# Designing a minibinder for TusD

The target was the sulfurtransferase complex subunit TusD from Oceanospirillales.

Target sequence: MLGASVNYTILISSSPFQGNQHQLAMRFIRATLESDHSIKRIFFYGDAVLAANRFQTPPQGQKSIAQSWAELAEEISIPLRACIANSVRRGIVDEREAERYNLGPSSIHPSFTLTGLGEMTEVIHDSEKMVQF

Starting minibinder: NERIRRKIEQVLRMFKLMLEDGDEDADEFVEEVIKRYGISMDDLLKAAKKYPKEVEDRLEELKKELEKQ

Computed backbone of the complex, before any changes:
Amino acid sequence: MLGASVNYTILISSSPFQGNQHQLAMRFIRATLESDHSIKRIFFYGDAVLAANRFQTPPQGQKSIAQSWAELAEEISIPLRACIANSVRRGIVDEREAERYNLGPSSIHPSFTLTGLGEMTEVIHDSEKMVQF
Amino acid sequence: NERIRRKIEQVLRMFKLMLEDGDEDADEFVEEVIKRYGISMDDLLKAAKKYPKEVEDRLEELKKELEKQ
Repeated sequence: MLGASVNYTILISSSPFQGNQHQLAMRFIRATLESDHSIKRIFFYGDAVLAANRFQTPPQGQKSIAQSWAELAEEISIPLRACIANSVRRGIVDEREAERYNLGPSSIHPSFTLTGLGEMTEVIHDSEKMVQF
Repeated sequence: NERIRRKIEQVLRMFKLMLEDGDEDADEFVEEVIKRYGISMDDLLKAAKKYPKEVEDRLEELKKELEKQ
């Protein structure tokens, strides 16, 4: 009845290598955008940040989860944000963090951006609903 | 109101994840959201009764710490 849009924050907290929660999240995102709703932010926390590793070698003929997320993000023009503390702890670093810790090459897929505590608190403020995967 | 109730649920859901991950920023996260959004610690504690005991216990500890300052 009401045509009011909902503005979602998508919180991904599951491991990309166990179960199918990342695939379900991607389907939810597509369905939401097809239904006159909007997505403010896609945020990866905990083990979910492993999706942002550019050094994944999936079986022949399959996409890595990082590639799947990257293609979706390009398609919908919504950035992918990963918790910086969780990422660094799991070996996911951008150029700045790689240099800071003297680690060599960056490991983060370029479609993902590392974000800190301040952005996490803004997620609470900015969204009408948070859906967790 | 409903917006505040929703924010409290979001804060607690995020806080629970931070505690499960051993995130050092868990307490600071709560402090920042209380300050920024005007959420009371007592309202968080009331809602936390629906969450694992660790969540409630950590908030009680944080409340005591903030009262000492």

None of these binders was made or tested, so every structure and binding effect here is a computed prediction.

1. Y37→E was a predicted gain for binding. On the binder's second helix, Y37 had rested against the target's T121 and H125. Glutamate gave up T121 but stayed against H125 and formed a hydrogen bond with it. Next door, the binder's R36 picked up a salt bridge to target E122, while its V33 and M14 reached target I124 and L11, respectively. A carboxylate is a good partner for histidine, which may explain the gain, though the neighboring adjustments could have contributed. This design became the running best.

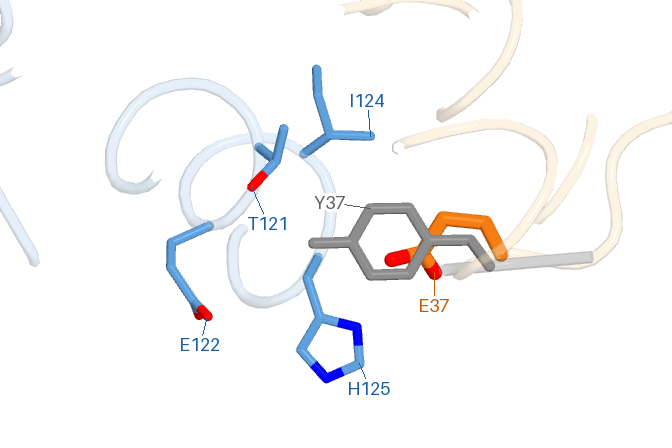
Y37→E beside target T121, E122, I124 and H125, with the old side chain in gray, the new one in orange and the target's residues in blue. These views use one predicted model apiece and draw its polar contacts as dashes; a bond that most other predictions lack is treated as absent in the text.

2. V11→M came out as affinity-enhancing in the prediction. Binder position 11, on the first helix, touched the target's I124 both before and after, so no new partner accounted for the result. Methionine is longer and more flexible than valine and sits more comfortably in a helix, so it may have fitted the same hydrophobic surface better. The mutation was carried forward.

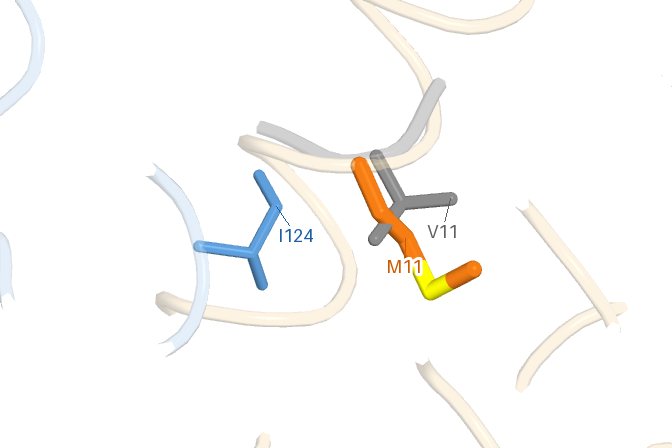
V11→M next to target I124.

3. Two mutations were made to the binder's second helix, F29→N and R36→T, and the predicted outcome for binding was a steep decline. F29 had spread its ring across the target's L117, M120, T121 and I124. Asparagine kept L117 and hydrogen-bonded to T121, but lost M120 and I124. Meanwhile, threonine at 36 lost the salt bridge to target E122 and only grazed H125. Uncovering a largely hydrophobic patch and removing a charge pair could each be costly, and this design could not separate them. Both mutations were dropped.

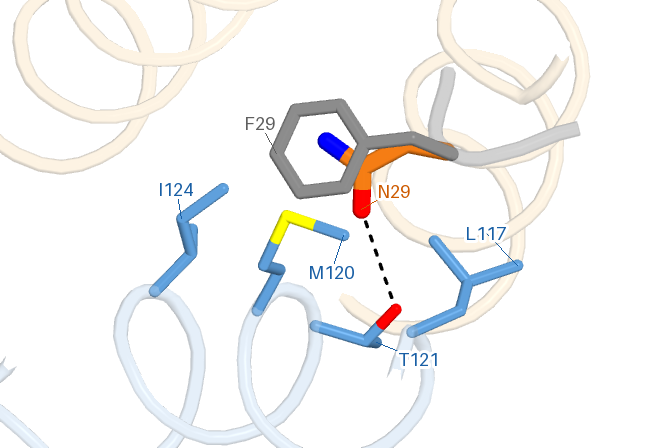
F29→N against target L117, M120, T121 and I124.

4. Together, K7→M and R13→Q were predicted to be about neutral for binding. On the first helix, methionine at 7 kept the contact with target I124 but lost lysine's hydrogen bond to the H125 backbone. Glutamine at 13 stayed against target M130, trading arginine's bond to that residue's backbone for a contact and hydrogen bond with target Q132. The binder's R6 also let go of the target's E128 backbone. The new interactions may have roughly offset the lost ones, and the running best stayed as it was.

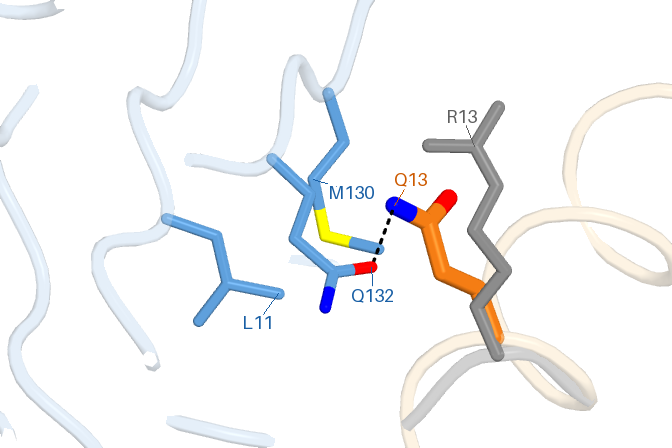
R13→Q near target L11, M130 and Q132.

5. With E32→L and V33→P, the binder was predicted to rank far below the running best. On the second helix, E32 had only brushed the target's L117 and T121, while V33 had sat against T121 and I124. The variant could not be placed on the target with any confidence, so there were no new contacts to read. Proline is the natural suspect, since it lacks the backbone NH that a helix needs for hydrogen bonding, but the leucine's share was unknown. Neither was kept.

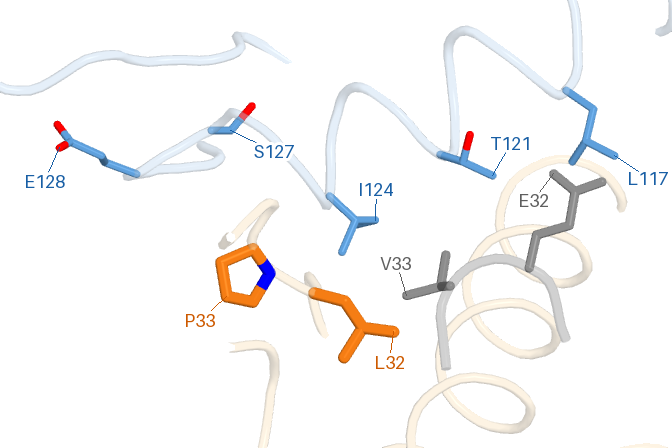
V33→P and E32→L, with the variant laid onto the earlier design's pose near target L117, T121 and I124.

6. The next mutation was E37→Y, and the binder's predicted hold on the target became much looser. The restored tyrosine looked well connected: it touched the target's I124 and H125 and hydrogen-bonded to H125, including its backbone. The binder's M14 also gained a contact with target Y45. These contacts did not explain the drop, but the result agreed with the first design, suggesting that glutamate's charge or smaller size suited this spot better than an aromatic ring. E37 stayed.

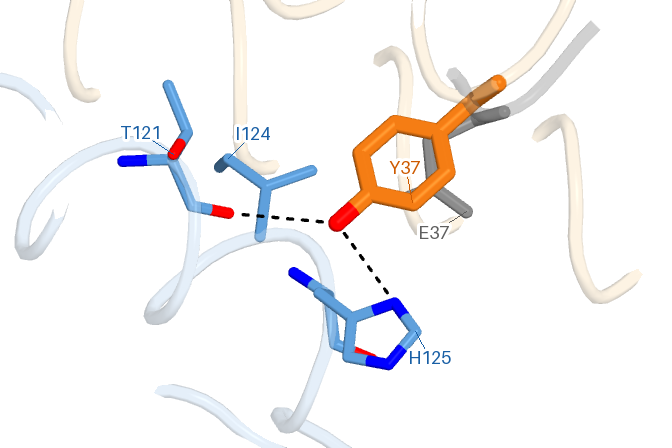
E37→Y beside target T121, I124 and H125.

7. The pair R13→G and E37→R was a large predicted loss for binding. Glycine left binder position 13 without any lasting target contact, removing both the packing against M130 and the bond to its backbone. Arginine at 37 hydrogen-bonded to target T121 and lay against E122 and H125, but no longer bonded to H125. The binder's K7 and V33 both slipped off target I124, although its Q10 found new bonds to the target backbone. Either the helix-weakening glycine or the charge reversal could have done the damage, and both were discarded.

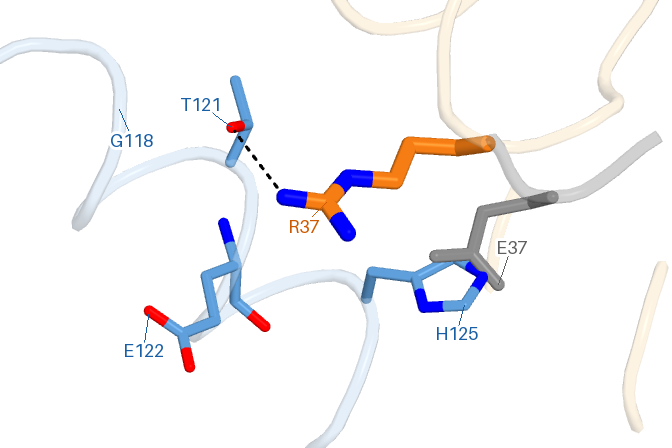
E37→R near target T121, E122 and H125.

8. R36→M with E37→F was rated affinity-reducing in the prediction. Both new side chains touched the target's H125, and the phenylalanine reached I124 as well. However, the salt bridge to target E122 and the hydrogen bond from position 37 to H125 were gone, and the first helix reshuffled its bonds to the target backbone. This end of the second helix seemed to prefer charged partners to hydrophobic cover, though the two mutations could not be judged separately. The running best was unchanged.

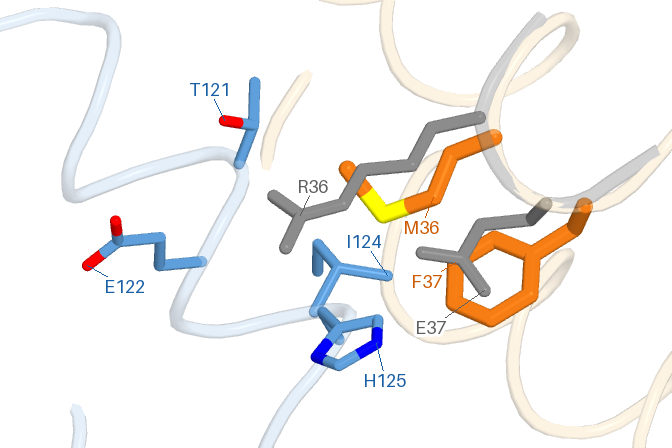
R36→M and E37→F beside target T121, E122, I124 and H125.

9. The binder received E32→Q and E60→K, and the predicted outcome for binding was an improvement. Where glutamate at 32 had skimmed the target's L117 and T121, glutamine settled against L117. A neutral amide is probably easier to place beside a leucine than a charged carboxylate. Position 60, on the fourth helix, made no steady target contact in either form, but it might have acted through the binder's fold or overall charge. The credit could not be divided, and both mutations joined the running best.

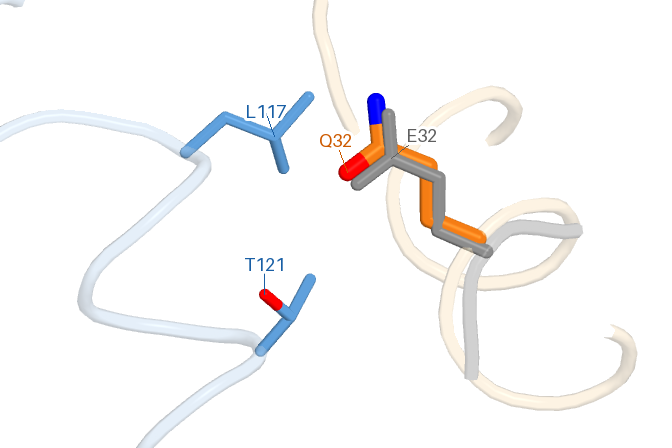
E32→Q next to target L117 and T121.

10. M14→L was neutral for predicted binding. From the first helix, methionine had touched the target's L11 and F43. Leucine kept L11, lost F43 and picked up M120, I124 and M130, while the binder's D25 came against target L117. Having more partners brought no clear advantage, perhaps because either side chain filled this hydrophobic space adequately. The running best kept M14.

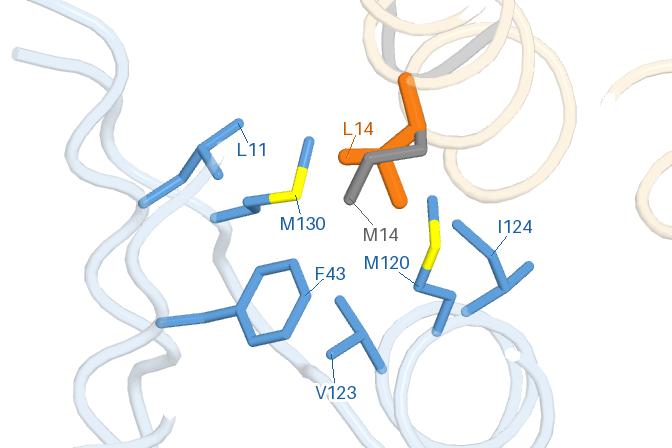
M14→L among target L11, F43, M120, I124 and M130.

11. Carrying M18→F and V33→I, the binder was expected to rank well below the running best. Both mutated positions kept their target partners: Y45 and M120 for position 18 on the first helix, and T121 and I124 for position 33 on the second. The differences appeared nearby. The binder's M14 shifted from target L11 and F43 to I124 and M130, and its R13 lost the bond to the M130 backbone. Extra bulk at one or both sites may have nudged the first helix out of place. The pair was dropped.

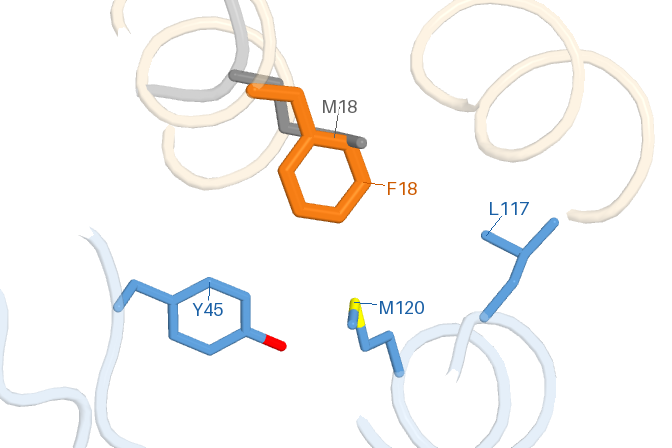
M18→F against target Y45, L117 and M120.

12. The mutations were R13→K and R36→H, and the modelled hold on the target was far looser. Lysine kept the positive charge at 13 and touched the target's M130 and Q132, but did not reproduce the bond to the M130 backbone. Histidine at 36 made no steady contact, giving up target E122 and H125, and the binder's K7 lost its bond to the H125 backbone. Since glutamine at 13 had been tolerated in design 4, losing R36 may have been the larger problem, though neither mutation was tried alone. Both arginines stayed.

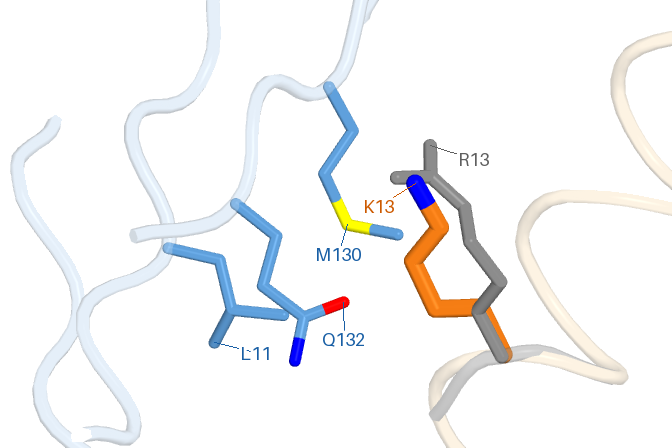
R13→K near target L11, M130 and Q132.

13. Q10→M combined with M14→L was a predicted gain for binding. On the first helix, glutamine at 10 had touched only the target's M130, whereas methionine stretched across I124, S127 and M130. Leucine at 14 lay against target L11, M120 and M130. The binder's K7 also gained a hydrogen bond to the target's I124 backbone, and its D25 touched L117. Because M14→L alone had been neutral, the gain probably came from methionine's hydrophobic reach at 10, either by itself or in partnership with the leucine. Both mutations were carried forward.

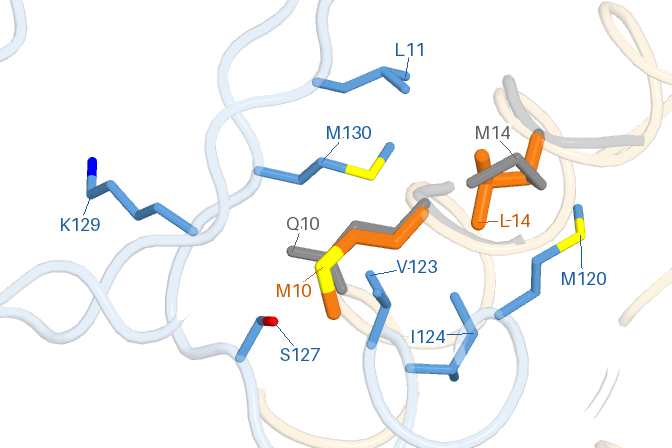
Q10→M and M14→L among target L11, M120, I124, S127 and M130.

14. The computed verdict on M10→H was affinity-reducing. Histidine kept the target's M130 and touched K129, but left I124 and S127. The binder's K7 also lost its bonds to the backbone of target I124 and H125, while its R13 gained a contact with Q132. A stiff, polar ring apparently could not span the surface as the flexible methionine had. M10 stayed.

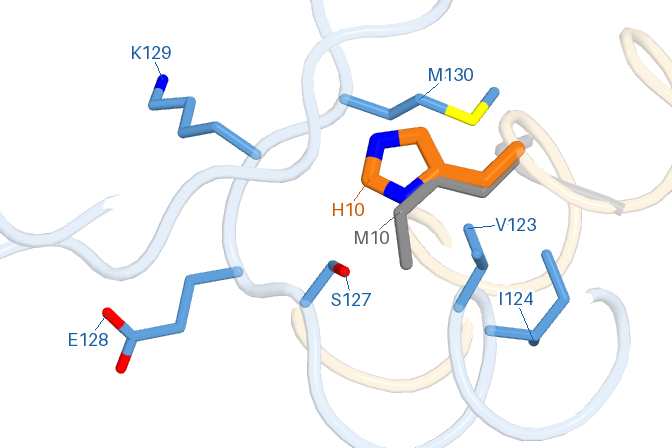
M10→H near target I124, S127, K129 and M130.

15. A single mutation, L17→D, was made to the first helix, and the predicted outcome for binding was a sharp decline. Leucine had nestled against the target's S13 and Y45. Aspartate lost S13 but still touched Y45 and hydrogen-bonded to it, and the binder's R3 gained a salt bridge to target E128. However, the binder's K7 and R13 lost their bonds to the target backbone. The cost of shielding a charge from water at a former leucine site probably outweighed the new polar interactions. L17 was retained.

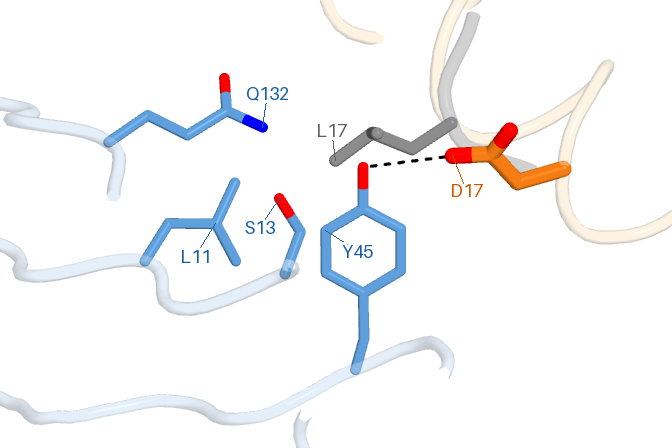
L17→D beside target L11, S13, Y45 and Q132.

16. M10→P was predicted to hurt binding badly. Proline touched only the target's M130, abandoning I124 and S127. The binder's L14 lost M130, and its K7 lost the bond to the target's I124 backbone. As with glutamine and histidine, this side chain did not reach I124, and proline probably distorted the first helix as well. The mutation was dropped.

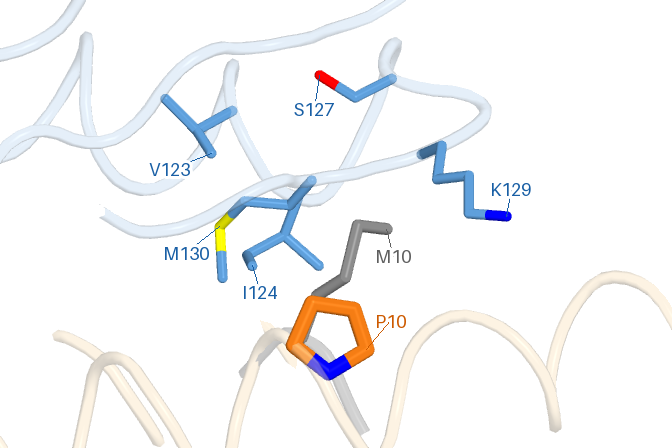
M10→P near target I124, S127 and M130.

The best design overall was design 13, which carried Q10→M, V11→M, M14→L, E32→Q, Y37→E and E60→K. It was predicted to bind far better than the starting minibinder, and its interface was modelled with confidence.

Final sequence: NERIRRKIEMMLRLFKLMLEDGDEDADEFVEQVIKREGISMDDLLKAAKKYPKEVEDRLKELKKELEKQ

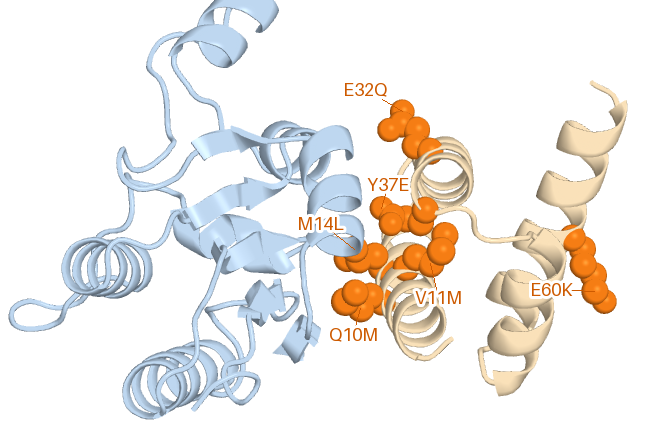
The whole final complex, with the target in pale blue, the binder in pale orange and the side chains that differ from the start as orange spheres.

For TusD, the predictions favored a hydrophobic center built from the binder's first two helices. Methionines at binder positions 10 and 11 covered target I124, with M10 extending to M130. Position 14 accepted leucine or methionine against target L11, while L17 and M18 lay against target Y45. On the second helix, F29 and V33 covered the target surface formed by L117, M120, T121 and I124, and Q32 sat beside L117, although these positions were only ever changed in pairs with another mutation.

Around that center, the predictions favored polar partners. The clearest was glutamate at binder position 37 facing target H125, next to the arginine at 36 that paired with target E122. The binder's R6, K7 and R13 bonded to the target backbone, though the methionine and glutamine pair at 7 and 13 did about as well. Its D21 engaged target N86, R89 and R90, and its D23 bonded to target Y45, but neither was varied, so their importance remained untested.

The predictions disfavored aspartate at binder position 17, histidine or proline at 10, and tyrosine at 37. With less certainty, because the mutations came in pairs, they also argued against proline at 33, glycine at 13, a small polar residue at 29, enlarging 18 and 33 together, and replacing R36. An added hydrogen bond or contact was no guarantee of better predicted binding, and matching each side chain's size and polarity to its patch of the target appeared to matter more.